Mutating a minibinder against the regulatory protein GemA

A tryptophan sits at the center of this site on the regulatory protein GemA, offering its broad ring to a helical minibinder of 63 residues. Around it, the target presents small alanines, positively charged lysines, an arginine and a histidine.

The target sequence is: MAKISKGQNAKIWAMARQLDLDSDLLHEFVYNYTGEKSIAALSRSQAAKVIDVMESRLGSRPANRVSKKQLWKIRQLARQLGWDDNPKRLQGFVKKYGGVDKPEWLSPAQAWKVIEGLKKLAERTENGG

The starting binder sequence is: DDEEELLELLKQIFDFIRESDTAYDEVIDLFEDILEDVKDEEVAAQIRGMLAEIIAMRERRRQ

The predicted pose of the binder on its target:
């Protein structure tokens, strides 16, 4: 019976970090899929299954993404600018300053830049009357 | 190459241990096992450095 490889073992621990699993949660996750309490005790086949599931979760996990508070602020500023009637205006601004097609796909740093740009635009609109 | 890719995984595990302050014995065993097979001396030196630090963190925890 083939045992877990050193590469598989290392990959499971590295993916646990990427998924923000602590050690207790990692061991519980492994146990739920394999019945084994120890990662080092897994067969090669069991480790491959755990890795496949972890890769699937990692692929579906949101990347480092804008917070809900930042999203709310972006949408509030767009509403203040009168862009509710044409969502392509916000989309264009987000693309120009954030490099992505939707505000939900911004990183937190890109979202901050978009928010600051929208604030300056909203100030000009309020004052430029 | 395979040993450089493995080194990158071990760096992520090193960060895990530093952030979580747990699972020292399992990770030390893994690092020691990998180190036995590593042939590139530059890779091995980096693994030894991380392993020494992990062992030191475990010893502080055991006090």
């Amino acid at each position: 019976m083939a045992k877990i490889s050193k590469g598989q073992n290392a990959k499971i621990w590295a993916m646990a970090r990427q998924l923000d699993l602590d050690s207790d949660l990692l061991h519980e996750f492994v146990y739920n899929y394999t019945g084994e309490k120890s990662i080092a005790a897994l067969s090669r086949s069991q480790a491959a299954k755990v890795i496949d599931v972890m890769e699937s979760r990692l692929g579906s996990r949101p990347a480092n993404r804008v917070s809900k508070k930042q999203l709310w602020k972006i949408r509030q500023l767009a509403r203040q600018l009168g862009w509710d009637d044409n969502p392509k205006r916000l989309q264009g601004f987000v693309k120009k300053y954030g490099g992505v097609d939707k505000p939900e796909w911004l990183s937190p740093a890109q979202a901050w830049k978009v928010i600051e740009g929208l604030k300056k635009l909203a100030e000009r609109t309020e004052n430029g009357g | 190459d395979d040993e450089e890719e493995l080194l990158e995984l071990l760096k992520q595990i090193f960060d895990f241990i530093r952030e979580s302050d747990t699972a020292y014995d399992e990770v030390i065993d893994l690092f020691e096992d990998i180190l036995e097979d590593v042939k590139d001396e530059e890779v091995a030196a980096q693994i030894r450095g991380m392993l020494a630090e992990i062992i030191a963190m475990r010893e502080r925890r055991r006090q």

All structures and binding effects here are model predictions, so experiments might show something different.

The binder meets GemA with two helices and the loop between them. Its first helix lies along the target's Ala10, Trp13, Ala14 and Arg17, while its second runs from the target's His27 and Trp13 toward Lys6. Each variant is compared with the baseline, the best design so far, which is initially the starting binder.

The L30A variant's predicted affinity sinks far below the baseline. Leu30, on the binder's second helix, rests against the target's Asn9 and Ala10, and with alanine there the binder has no reliably modelled placement. Alanine keeps only a methyl group, so the likely cause is a gap where leucine's branched side chain covers the target helix.

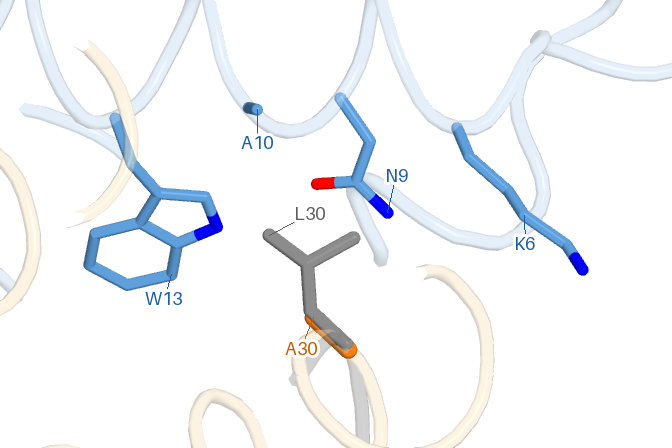
L30A is laid onto the earlier design's pose, with the old side chain in gray, the new one in orange, and target residues Lys6, Asn9, Ala10 and Trp13 in blue. These views use one predicted model apiece and draw its polar contacts as dashes; only those that persist from model to model count as bonds in the text.

If the binder is mutated by E26D, it is expected to bind much less strongly. Glu26, also on the binder's second helix, leans on the target's Trp13 and hydrogen bonds to its His27. With aspartate, the binding arrangement becomes uncertain. The charge is unchanged but the side chain is one carbon shorter, which suggests that reach matters here.

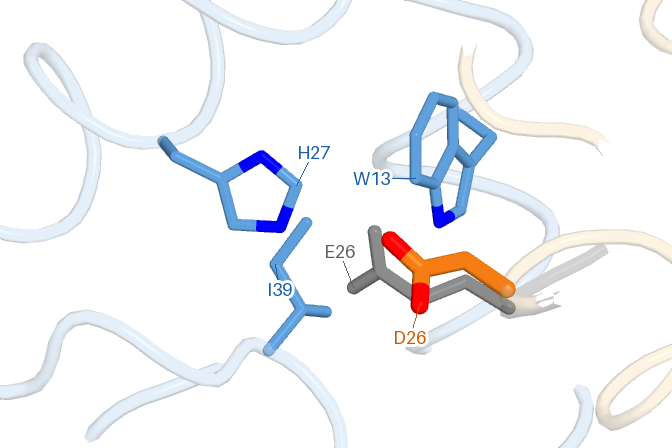
E26D is shown with target residues Trp13, His27 and Ile39.

Against the target, the L30Y form is predicted to perform far worse than the baseline. The leucine's fit against the target's Asn9 and Ala10 gives way to a complex too uncertain to interpret. Tyrosine brings a rigid ring and a polar hydroxyl, and it may simply be too bulky to sit so close to the target helix.

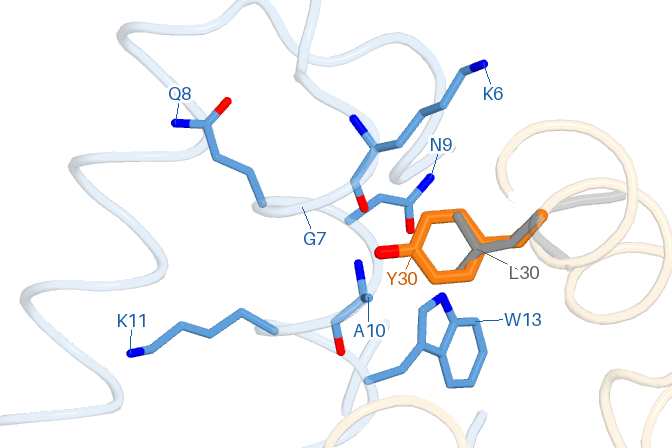
L30Y is laid onto the earlier design's pose, near target residues including Lys6, Asn9, Ala10 and Trp13.

In the model, E19S seems to hurt binding. Glu19, near the end of the binder's first helix, forms a salt bridge with the target's Arg17, whereas serine makes no consistent contact with GemA. A short, neutral side chain cannot replace that pairing of opposite charges, which probably explains the loss.

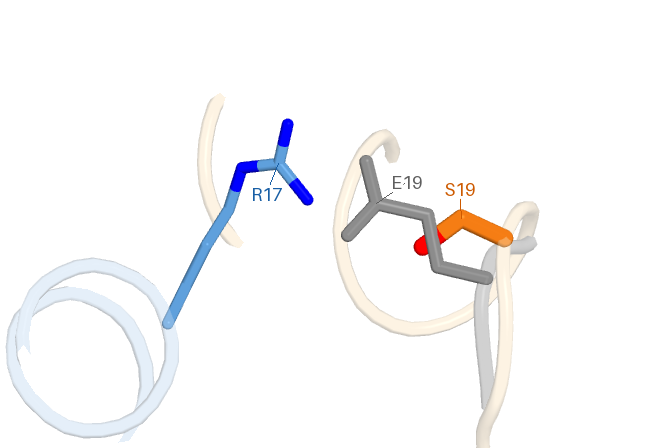
E19S is shown beside the target's Arg17.

The L30R variant's computed affinity falls far below the baseline. Once more, replacing the leucine that covers the target's Asn9 and Ala10 leaves no dependable binding arrangement. Arginine puts a positive charge near the target's lysines, which may add repulsion. Since small, aromatic and charged replacements all fare badly, the broader inference is that this spot needs a nonpolar side chain of about leucine's size.

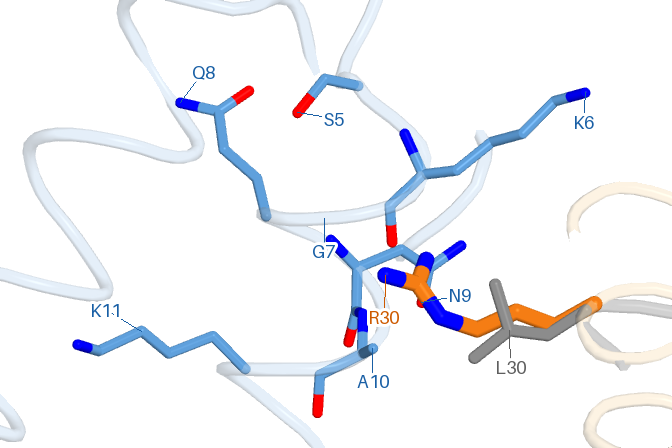
L30R is laid onto the earlier design's pose, alongside target residues Ser5 through Lys11.

With I34W, the binder is predicted to hold the target much less strongly. Ile34, on the binder's second helix, lies against the target's Lys6, whose long carbon stem can serve as a nonpolar surface. The tryptophan variant cannot be placed with confidence. Its double ring is plausibly too large for the space, so extra hydrophobic area would be of little use.

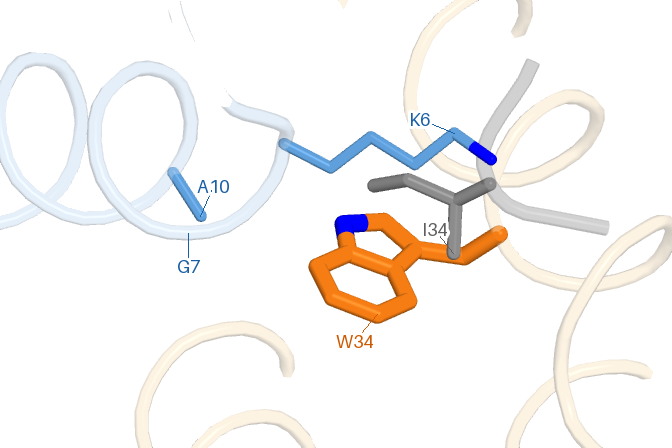
I34W is shown with target residues Lys6, Gly7 and Ala10.

The L9N form performs better than the baseline in the predictions, and it becomes the new baseline. Leu9, on the binder's first helix, touches the target's Ala10, Lys11 and Ala14, and asparagine keeps the alanine contacts. Nearby, the binder's Gln12 switches its hydrogen bond from the target's Gln18 to Arg17, while the binder's Val27 loses contact with the target's Trp13. A compact polar residue may let the helix settle differently, though the contacts do not clearly explain the gain.

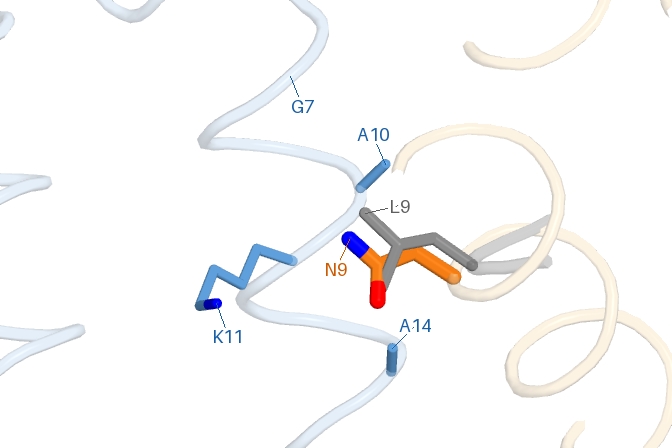
L9N is shown with target residues Gly7, Ala10, Lys11 and Ala14.

D15E seems to help modelled binding, and it is carried forward to give a baseline of L9N+D15E. Asp15, on the binder's first helix, rests on the target's Arg17 and forms a salt bridge with it. Glutamate stays against the arginine without that bridge, and the binder's Val27 regains its contact with the target's Trp13. The longer side chain may lie more comfortably along the arginine. A design can evidently improve even as a salt bridge disappears.

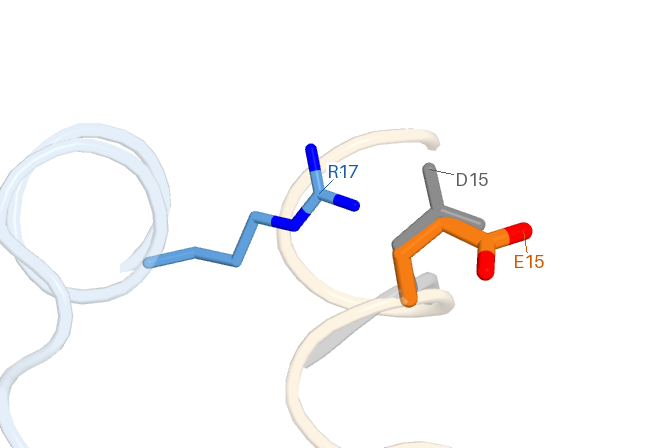
D15E is shown beside the target's Arg17.

The Q12L variant's predicted affinity drops below the baseline. Gln12, on the binder's first helix, touches the target's Ala14 and hydrogen bonds to its Arg17. Leucine spreads across the target's Ala14, Arg17 and Gln18, but its side chain cannot form a hydrogen bond. On this partly polar surface, wider nonpolar contact apparently does not repay the loss.

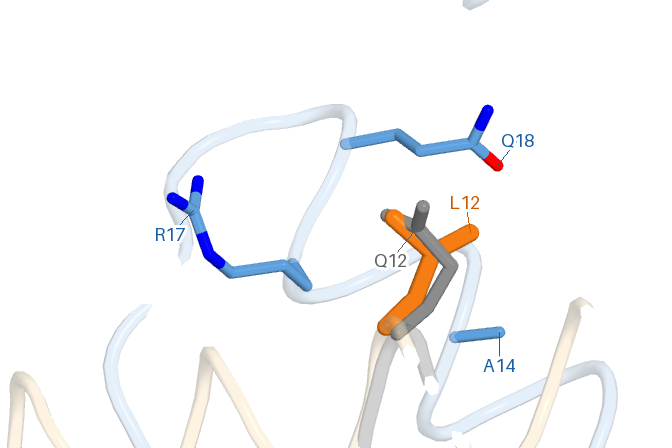
Q12L is shown with target residues Ala14, Arg17 and Gln18.

If the baseline takes E15A, it is expected to bind less strongly. Alanine still touches the target's Arg17, as glutamate does, but contacts shift elsewhere. The binder's Tyr24 comes against the target's Trp13 and Ser23, while the binder's Phe16 leaves that serine and its Ala23 leaves the tryptophan. A methyl group probably gives the arginine less support than a long side chain, although the rearrangement may also contribute.

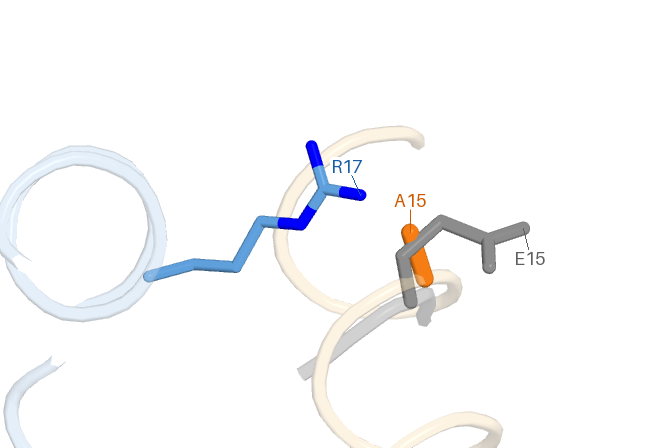
E15A is shown beside the target's Arg17.

Against GemA, the V27F form is computed to perform far worse than the baseline. Val27, on the binder's second helix, sits against the target's Trp13. Phenylalanine does too, but the binder's Ala23 and Glu26 both lose contact with that ring, and Glu26 also loses its hydrogen bond to the target's His27. The larger side chain seems to act as a wedge, keeping its own contact while pushing its neighbors away.

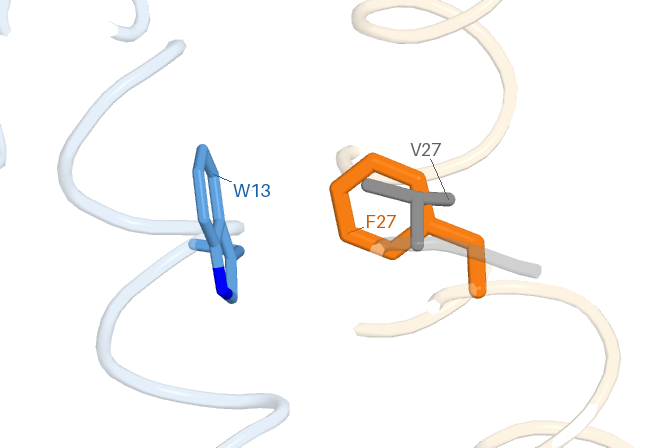
V27F is shown beside the target's Trp13.

A23G appears to help predicted binding, and the baseline becomes L9N+D15E+A23G. Ala23, in the binder's loop, rests on the target's Trp13, whereas glycine only grazes the target's Trp13 and Ser23. The binder's Phe16 gives up that serine and gains the target's Ala16 and Leu21, and the binder's Ser20 meets the target's Asp22. Glycine has no side chain and allows more backbone angles, so it may let the end of the first helix nestle closer.

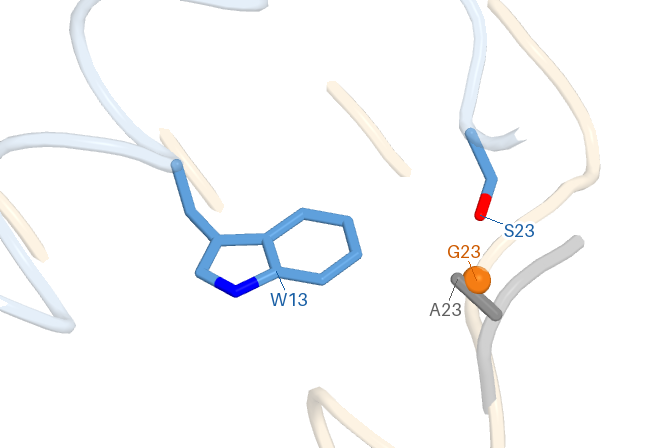
A23G is shown with target residues Trp13 and Ser23.

The T22F variant's modelled affinity sinks far below the baseline. Thr22, in the binder's loop, touches the target's Ser23 and hydrogen bonds to its backbone. With phenylalanine, no trustworthy arrangement of the complex emerges. The mutation removes a hydroxyl and adds a large ring beside a polar stretch of the target, and either change could be responsible.

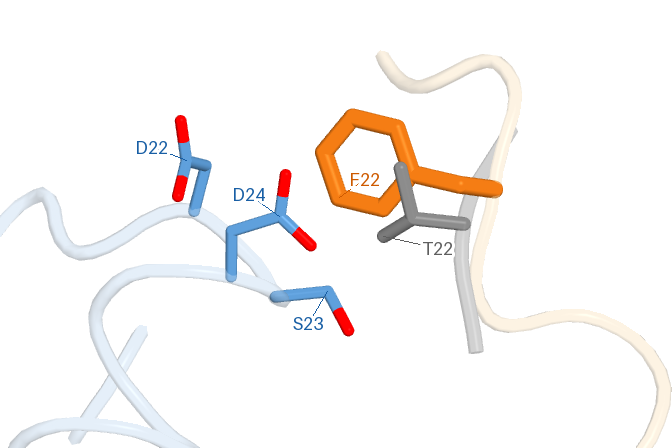
T22F is shown with target residues Asp22, Ser23 and Asp24.

With E15K, the binder is expected to bind about as strongly as the baseline, which keeps its glutamate. Lysine lies against the target's Arg17 as glutamate does, despite bringing like charges close together. Since aspartate and alanine each fare worse than glutamate, this tolerance suggests that length matters more than charge at binder position 15.

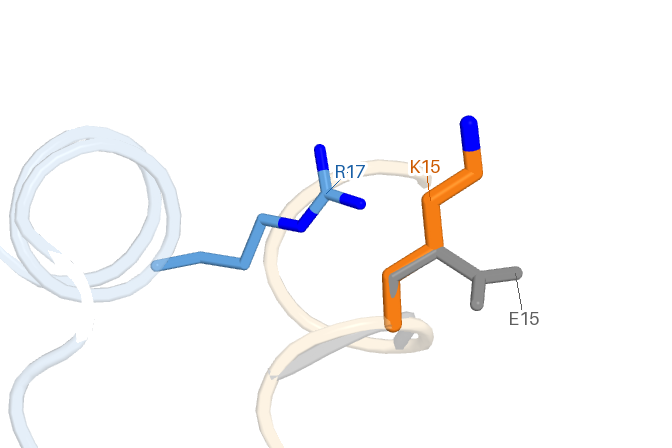
E15K is shown beside the target's Arg17.

The N9E form is predicted to perform worse than the baseline. In the current baseline, the binder's Asn9 touches the target's Ala10, Lys11 and Ala14. Glutamate keeps Lys11 and Ala14 but loses Ala10, and no salt bridge to the lysine appears. With both leucine and glutamate trailing asparagine, the position seems to suit a compact, neutral, polar side chain.

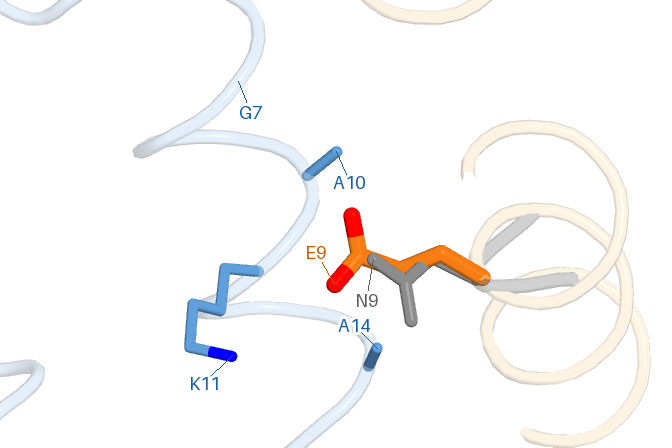
N9E is shown with the old binder laid onto the new pose, near target residues Gly7, Ala10, Lys11 and Ala14.

In the model, E26Q seems to weaken binding. Like the binder's Glu26, glutamine reaches the target's Trp13, but the hydrogen bond to the target's His27 is gone. The two side chains are nearly the same size, so the charged carboxylate is probably the better partner for the histidine. Together with E26D, this implies that the position needs both length and an acidic tip.

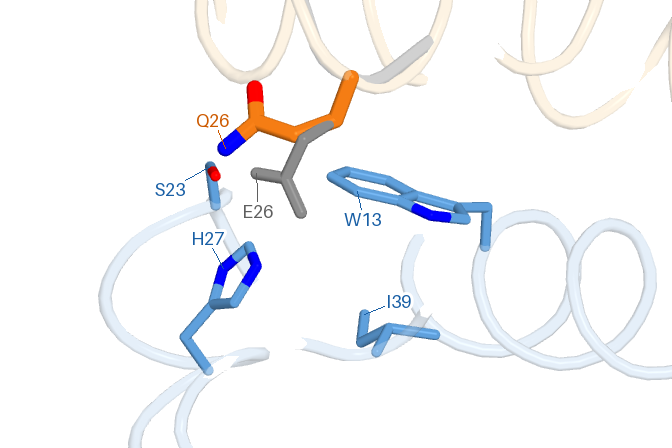
E26Q is shown with target residues Trp13, Ser23, His27 and Ile39.

The best design overall is L9N+D15E+A23G, which has a confidently modelled interface and is predicted to bind far better than the starting binder.

Its sequence is: DDEEELLENLKQIFEFIRESDTGYDEVIDLFEDILEDVKDEEVAAQIRGMLAEIIAMRERRRQ

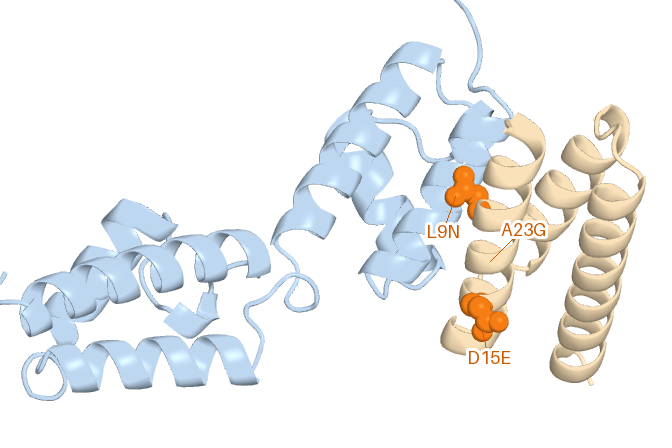
The whole final complex is shown with the target in pale blue, the binder in pale orange and the side chains changed by L9N+D15E+A23G as orange spheres.

The predictions favor a binder that surrounds the target's Trp13 without crowding it, using Ile13, Phe16, Glu26 and Val27, with glycine at loop position 23. Further along the binder's second helix, they favor medium-sized nonpolar side chains: leucine at 30 against the target's Asn9 and Ala10, and isoleucine at 34 against its Lys6. The binder's Asp33 and Asp37 also engage that lysine, but they, like its Ile13 and Phe16, remain untested.

Around the target's Arg17, the preferred binder has a hydrogen-bonding glutamine at 12, a long side chain of either charge at 15 and a salt-bridging glutamate at 19. It also has a compact asparagine at 9, threonine at 22 for the backbone of the target's Ser23, and glutamate at 26 for the target's His27. The predictions argue against aromatic bulk at binder positions 22, 27, 30 and 34, against shrinking or charging position 30, against shortening positions 15 and 26, and against giving up the polar interactions at 12, 19 and 26.